Q: What is the target, and where does the binder sit?

A: It is a thiol-disulfide isomerase/thioredoxin from Bacillaceae. A 76-residue minibinder pairs with one of its strands, which is flanked by hydrophobic and positively charged side chains. Every structure and binding effect described here is computed, not measured.

Q: Here is the target: MRLREGLPEFSPNLQWLNERVTREQLVGELPILVHFWSVSCHSCKGAMPIMNYWNEKYNGKLNIVSVHMPRTIQDVDVQMIQTISRQLNIQHPICLDHHLEVTKTYQNRFVPSYFLFDKKGLLRHYQSGENGMRMLENKLIRMMDE

And the starting binder: MLVLRLDRQELHEIMEELFEEFEEELDDGDGSNGSFIITEDDDDDDTFVLVLDGGDEGYRSFYQIIERIMRRRRRA

Folding the sequences together gives this model.
């Protein structure tokens, strides 16, 4: 994706854990953080506590959606994803991108990745890798004040 | 950490090269320990910020891409 492109629709056929959400529900009042991860990604699981912390800290001020991006055929096991999601204490919506449709639309190539949209649904920031979480949080806070 | 301030055309060119480079890293697994950030400048709507942080190999790949792009722009 390019900066200032709109938040894509989620296909109605996607499977979700915790809660199903739509573009219409996400856009309007709050910034939206779309986060890509995989159960096979060690650094992604190590970073998940930060997502949980922001989901609680910024409750009512930020929408977080995690997209599970399989890297191998073994990663599409829904029972395994559910088990690991519970172990990681994930409470926010999780989209199961078994067919890489969301991944392809975002042109996401790496996990963990973070795509930050403003309340109008426009992409303002994206990053990949283990570093940069302080800069991401600073952008988040600035966008909450817009 | 390397921070670049780019116009839209410069960012577009770098993003195309980054997609090529990251395709190779995905094929090699998650061996990269580098990070990249692409964001808007807080004060200027026509300026974009690219940050490269961590990882010797990830950082060097981005630096090589940027150097190639800047060489091309010198000729323009």
């Amino acid at each position: 994706m390019r900066l200032r492109e709109g938040l894509p629709e989620f296909s109605p056929n996607l499977q979700w854990l915790n809660e199903r959400v739509t573009r219409e529900q996400l856009v309007g009042e709050l910034p939206i953080l779309v986060h890509f991860w995989s159960v096979s990604c060690h650094s992604c699981k190590g970073a998940m506590p930060i997502m949980n912390y922001w989901n609680e800290k910024y409750n009512g001020k930020l929408n977080i959606v995690s997209v599970h991006m399989p890297r191998t055929i073994q990663d599409v096991d829904v029972q395994m994803i559910q088990t690991i999601s519970r172990q990681l204490n994930i409470q926010h919506p999780i989209c199961l991108d078994h067919h890489l449709e969301v991944t392809k639309t975002y042109q996401n190539r790496f996990v963990p990745s973070y795509f930050l949209f403003d309340k109008k649904g426009l992409l303002r920031h994206y990053q990949s890798g283990e570093n940069g979480m302080r800069m991401l949080e600073n952008k988040l806070i600035r966008m909450m004040d817009e | 950490m390397l921070v670049l301030r780019l116009d839209r055309q410069e960012l577009h060119e770098i993003m195309e090269e980054l997609f090529e480079e990251f395709e190779e890293e995905l094929d090699d697994g998650d061996g990269s320990n580098g990070s990249f950030i692409i964001t808007e400048d807080d004060d200027d709507d026509d300026t974009f910020v690219l940050v490269l942080d961590g990882g010797d190999e990830g950082y060097r790949s981005f630096y090589q891409i940027i150097e190639r792009i800047m060489r091309r722009r010198r000729r323009a």

How would glutamine in place of binder Ser35 and leucine in place of Ile37 change engagement?

A: Ser35 hydrogen-bonds to the target backbone at Glu130 and Asn131; Ile37 rests against target Gln127 and Met135. Predicted engagement weakens. Leucine keeps those partners, but the binder shifts and glutamine loses the bonds, perhaps being too long.

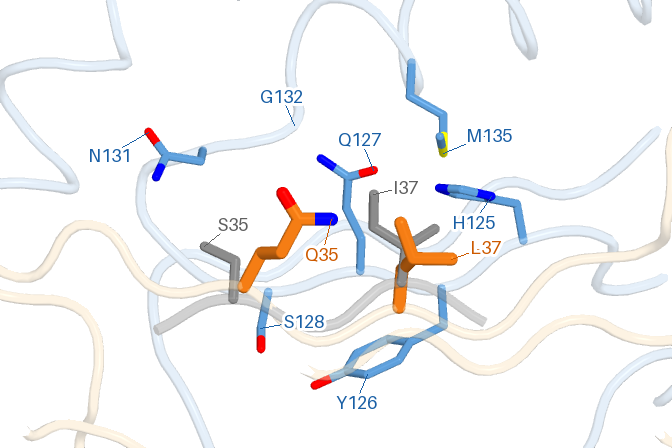
Binder Gln35 and Leu37 appear in orange, the old side chains in gray, and target residues including Asn131 and Met135 in blue. The close-ups each come from a single predicted structure, whose polar contacts are dashed; a bond that most other predictions lack is treated as absent in the text.

Q: Does tryptophan in place of Thr39, with tyrosine in place of Asp42, hurt binding?

A: Thr39 hydrogen-bonds to target His125; Asp42 forms salt bridges with target Lys139 and Arg142. Yes, predicted binding suffers badly. No reliable pose emerges, possibly reflecting added bulk and lost charge.

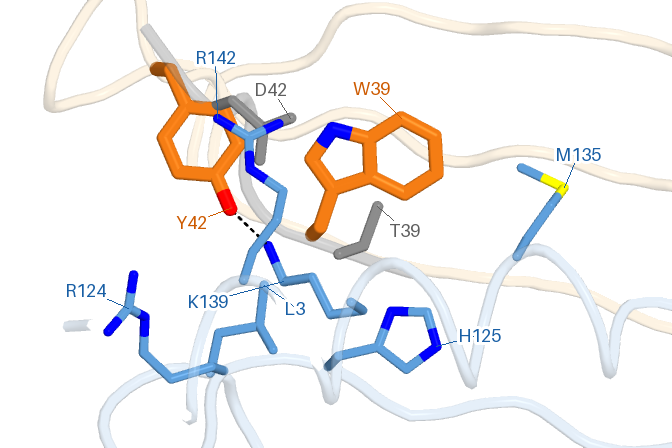
New Trp39 and Tyr42 appear with target His125 and Arg142.

Q: What is the impact of methionine in place of Ile37 and glutamine in place of Glu40?

A: Ile37 contacts target Gln127 and Met135; Glu40 forms salt bridges with target Arg4 and Arg124. Computed binding strength decreases. Methionine also reaches target His125, but neutral glutamine loses both bridges, a likely cost.

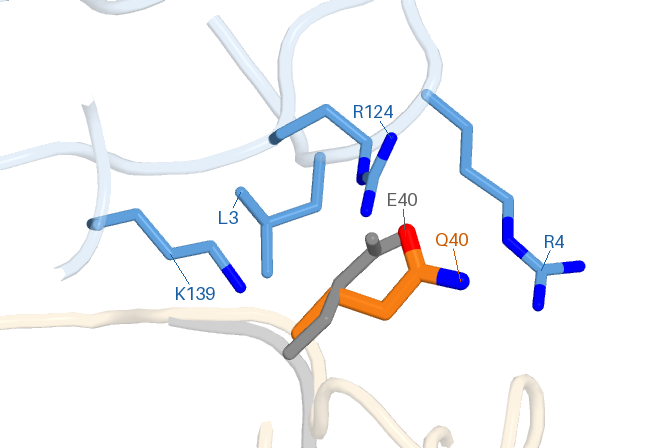
New Gln40 appears with target Arg4 and Arg124.

Q: How would tryptophan in place of both Glu40 and Phe48 change engagement?

A: Glu40 pairs with those arginines; Phe48 lies against target Leu3 and Arg4. Modelled engagement weakens. Both tryptophans touch the arginines, but packing apparently cannot replace charge pairing.

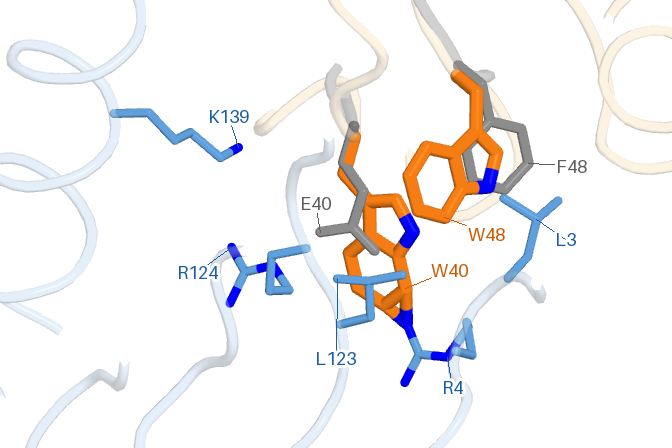
New Trp40 and Trp48 appear with target Arg4 and Arg124.

Q: Does serine in place of Thr39, with tryptophan in place of Glu40, hurt?

A: The originals hold target His125, Arg4 and Arg124. Yes, predicted binding falls sharply, with no dependable pose. Losing threonine's methyl group may compound the missing charge.

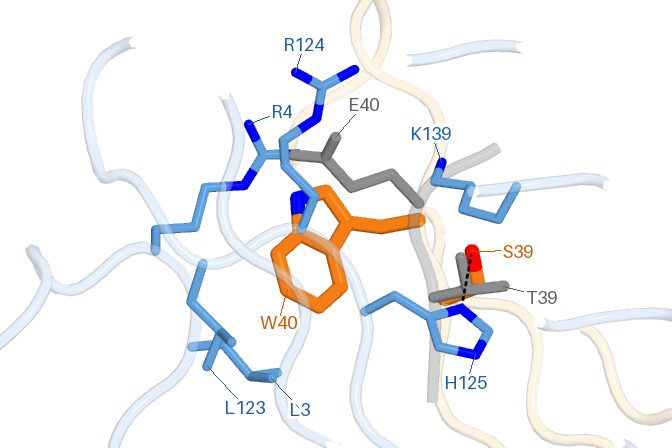
New Ser39 and Trp40 appear with target Arg124 and His125.

Q: Identify the impact of asparagine in place of Leu26 and Asp42, plus glutamine in place of Glu40.

A: Leu26 contacts target Phe110, and both acids form salt bridges. Expected binding strength decreases. The contact and bridges disappear; Asn42 hydrogen-bonds to target Lys139, probably a poorer substitute.

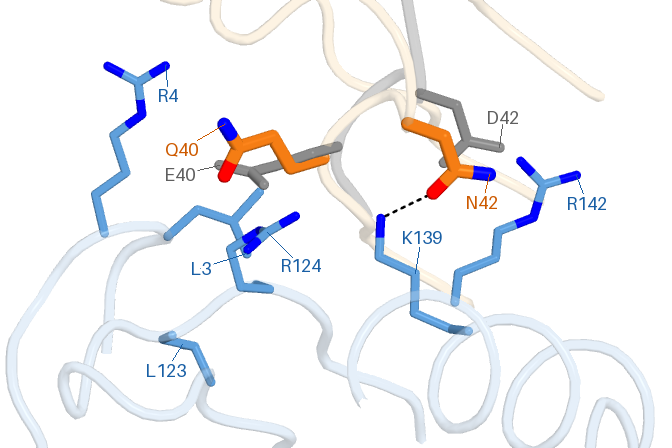
New Gln40 and Asn42 appear with target Arg124 and Lys139.

Q: How would alanine in place of Leu11 and leucine in place of Ile38 change engagement?

A: Leu11 grazes target Leu3; Ile38 sits against target Leu3 and Tyr126. Predicted engagement strengthens, making this the current lead. Ala11 has no stable contact, while Leu38 keeps the Leu3 packing and a backbone bond to Tyr126. These contacts don't explain the gain.

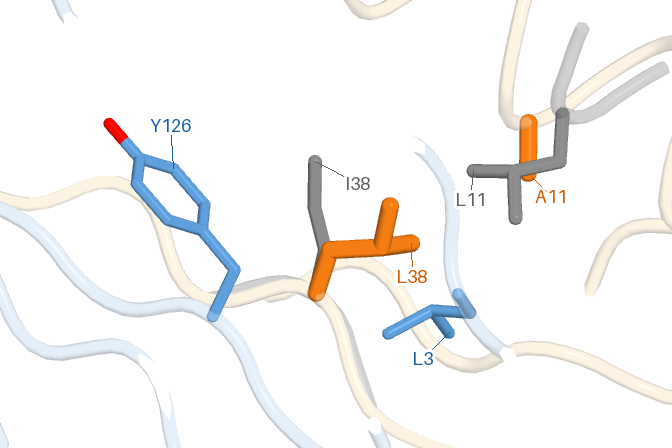
New Ala11 and Leu38 appear with target Leu3 and Tyr126.

Q: Does it hurt to put lysine in place of Arg8, isoleucine in place of Phe19 and methionine in place of Phe36?

A: Arg8 brushes target Arg4. Both phenylalanines touch target Phe110, with Phe19 also reaching target Arg109 and Tyr126. No, predicted binding improves, and this becomes the current lead. Ile19 loses Tyr126, Met36 adds a backbone hydrogen bond to target Ser128, and binder Glu23 joins them against Phe110. Slimmer side chains may fit that ring better.

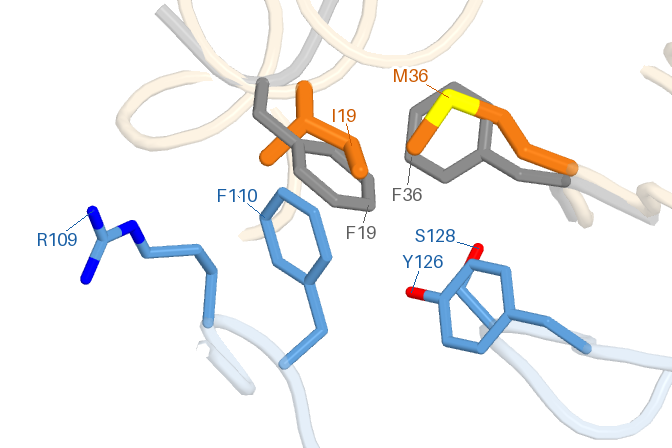
New Ile19 and Met36 appear with target Phe110 and Ser128.

Q: What is the impact of glutamate in place of Asp28, glycine in place of Asp45 and histidine in place of Phe48?

A: Asp28 skims target Arg71; Asp45's backbone and Phe48 engage target Arg4. Computed binding strength decreases. All those contacts vanish, and releasing Arg4 plausibly matters most.

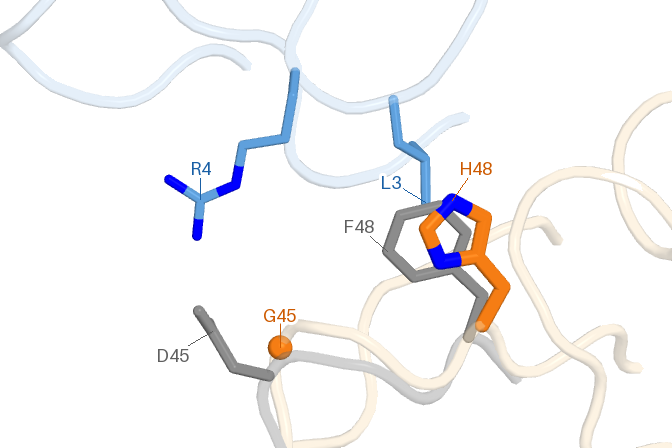
New Gly45 and His48 appear with target Leu3 and Arg4.

Q: How would engagement change with tyrosine in place of Leu26, leucine in place of Met36 and aspartate in place of Leu38?

A: The first two touch target Phe110, the third target Leu3. Modelled engagement weakens greatly, leaving the pose uncertain. Putting charge into a hydrophobic contact is a likely cause.

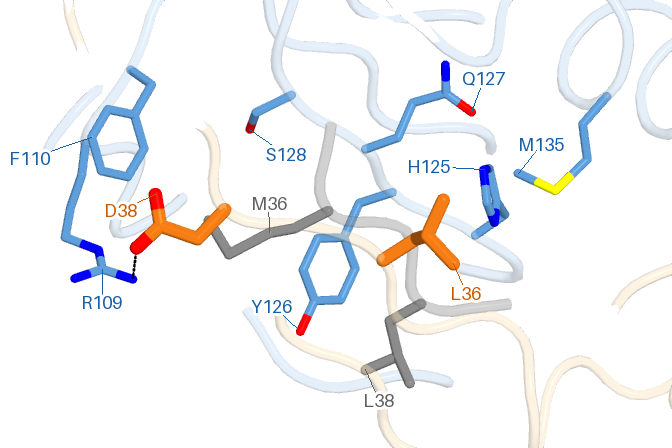
New Leu36 and Asp38 appear with target Phe110 and Tyr126.

Q: Does it hurt to put glutamine in place of Asp28, alanine in place of Gly31 and phenylalanine in place of Leu38?

A: Asp28 and Gly31 graze target Arg71 and Glu130 respectively; Leu38 contacts target Leu3. Yes, predicted binding suffers. Ala31 gains a backbone bond to target Val111, but Phe38 trades Leu3 for target Tyr126. Binder His12 and Met15 lose contacts, suggesting crowding.

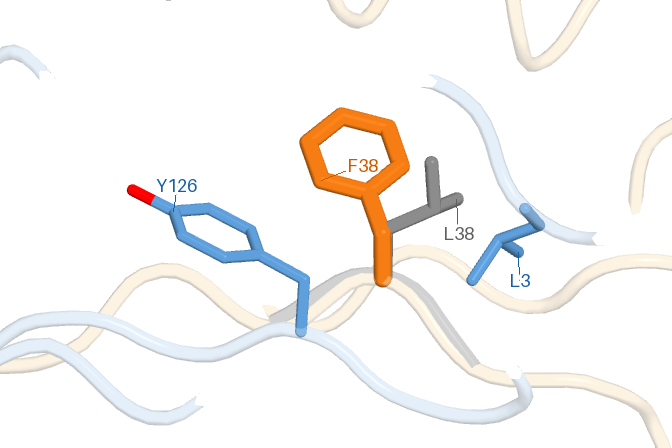
New Phe38 appears with target Leu3 and Tyr126.

Q: Identify the impact of methionine in place of Ile19, tryptophan in place of Phe22 and tyrosine in place of Asp30.

A: Ile19 contacts target Arg109 and Phe110; the others brush target Phe110 and Ser43 respectively. Expected binding strength is essentially unaffected, so the current lead stays. Met19 adds target Tyr126 and Trp22 settles against Phe110, perhaps offset by binder Ser35 losing a hydrogen bond.

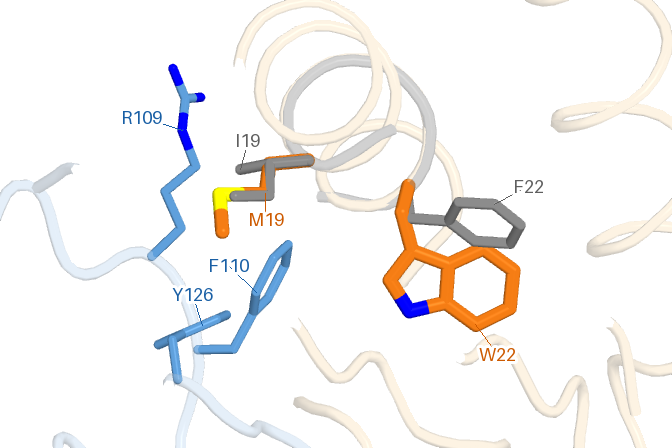
New Met19 and Trp22 appear with target Phe110 and Tyr126.

Q: How would glutamine in place of Asp30, leucine in place of Thr39 and tryptophan in place of Glu40 change engagement?

A: Asp30 skims target Ser43; between them, the others bond to target Arg4, Arg124 and His125. Predicted engagement weakens severely, with no trustworthy pose, probably because those polar bonds cannot be reproduced.

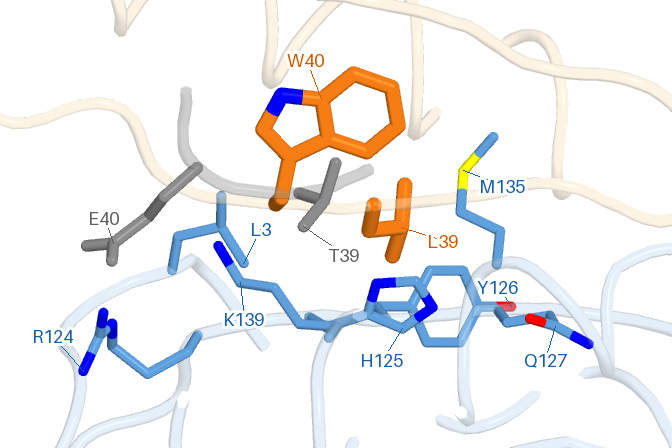
New Leu39 and Trp40, overlaid on the earlier pose, appear with target Arg124 and His125.

Q: Does glutamate in place of Asp42, with isoleucine in place of Phe48, hurt?

A: Asp42 bridges target Lys139 and Arg142; Phe48 touches target Leu3 and Arg4. Yes, computed binding worsens. Glu42 keeps only Arg142 and Ile48 only Leu3, suggesting that length and shape matter alongside charge.

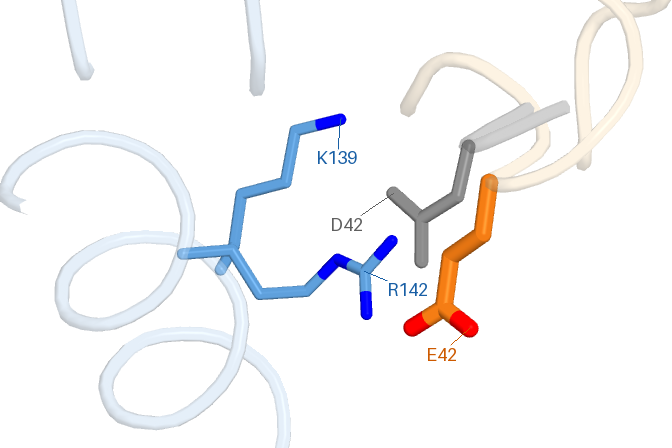
New Glu42 appears with target Lys139 and Arg142.

Q: What is the impact of threonine in place of Ser35, phenylalanine in place of Leu38 and methionine in place of Phe48?

A: Ser35 bonds to the target backbone at Ser128, Gly129 and Asn131. The others touch target Leu3, and Phe48 also target Arg4. Predicted binding strength decreases. Phe38 adds packing against target Tyr126, but Thr35 keeps only Asn131 and Met48 loses Arg4, which may outweigh it.

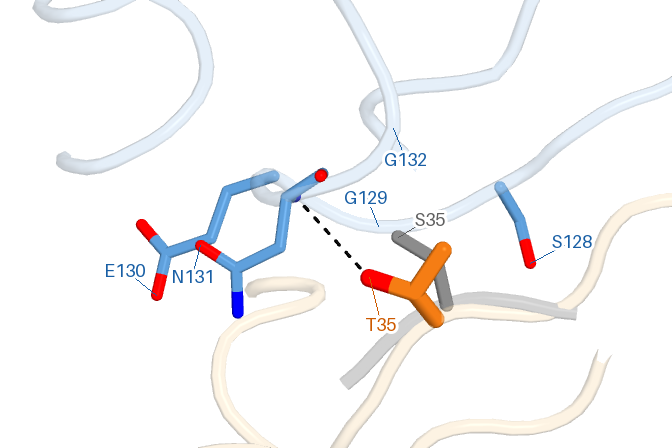
New Thr35 appears with target Ser128, Gly129 and Asn131.

Q: How would isoleucine in place of Glu40 and glycine in place of Asp53 change engagement?

A: Glu40 bridges target Arg4 and Arg124; Asp53 grazes target Asn131. Modelled engagement weakens greatly, and the pose is unresolved. Isoleucine cannot form salt bridges, and glycine may loosen its strand.

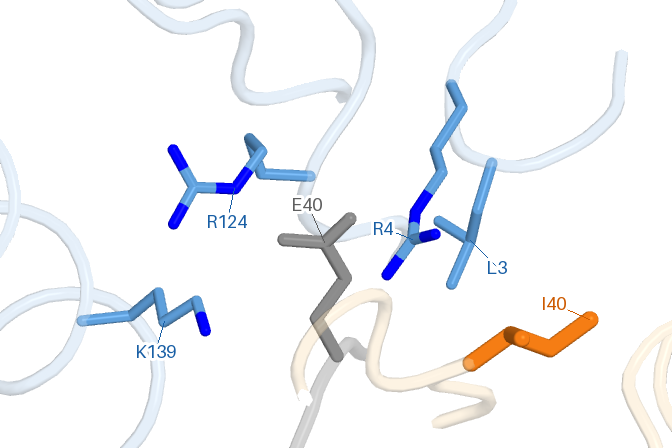
New Ile40, overlaid on the earlier pose, appears with target Arg4 and Arg124.

Q: Does glutamate in place of Lys8, with tryptophan in place of Glu40, hurt?

A: Lys8 sits near the similarly charged target Arg4, one of Glu40's partners. Yes, predicted binding drops steeply. Glu8 gains a bridge to Arg4, apparently too little to replace the pair that Trp40 gives up.

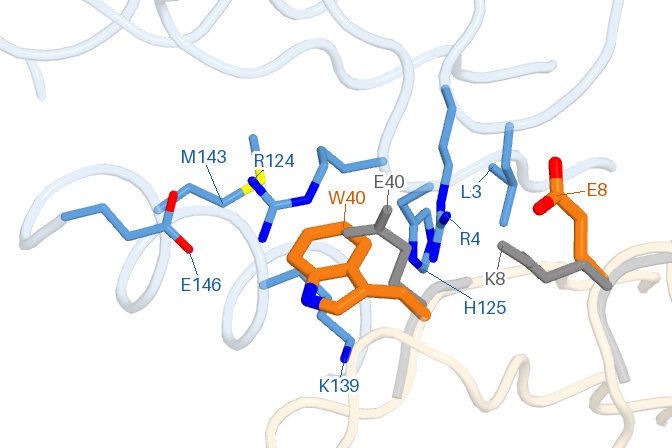
New Glu8 and Trp40 appear with target Arg4 and Arg124.

Q: Which design comes out best?

A: The current lead, carrying Lys8, Ala11, Ile19, Met36 and Leu38. Its interface is confidently modelled, and it is predicted to bind far better than the start: MLVLRLDKQEAHEIMEELIEEFEEELDDGDGSNGSMILTEDDDDDDTFVLVLDGGDEGYRSFYQIIERIMRRRRRA

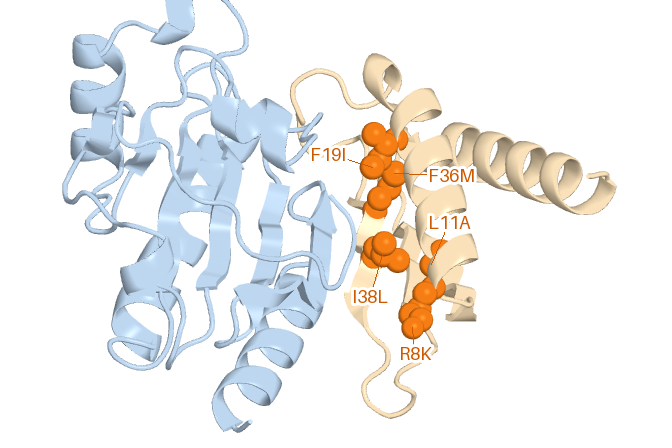
The final complex shows the target in pale blue, the binder in pale orange and the mutated side chains as orange spheres.

Q: What does this target want from a binder?

A: The predictions favor a binder strand paired with target Arg124 through Ser128. On the binder, they favor small hydroxyl side chains at 35 and 39, and nonaromatic hydrophobic ones at 36 to 38. Binder Glu40 and Asp42 supply negative charge for the target's basic patch, Phe48 covers target Leu3 and Arg4, and binder Ile19, Leu26 and Met36 gather around target Phe110.

They disfavor removing either acid, replacing Thr39 or Phe48, and putting charge or an aromatic ring at 38. Extra contacts alone do not ensure better predicted binding. Every step combines mutations, so each position's preference remains an inference.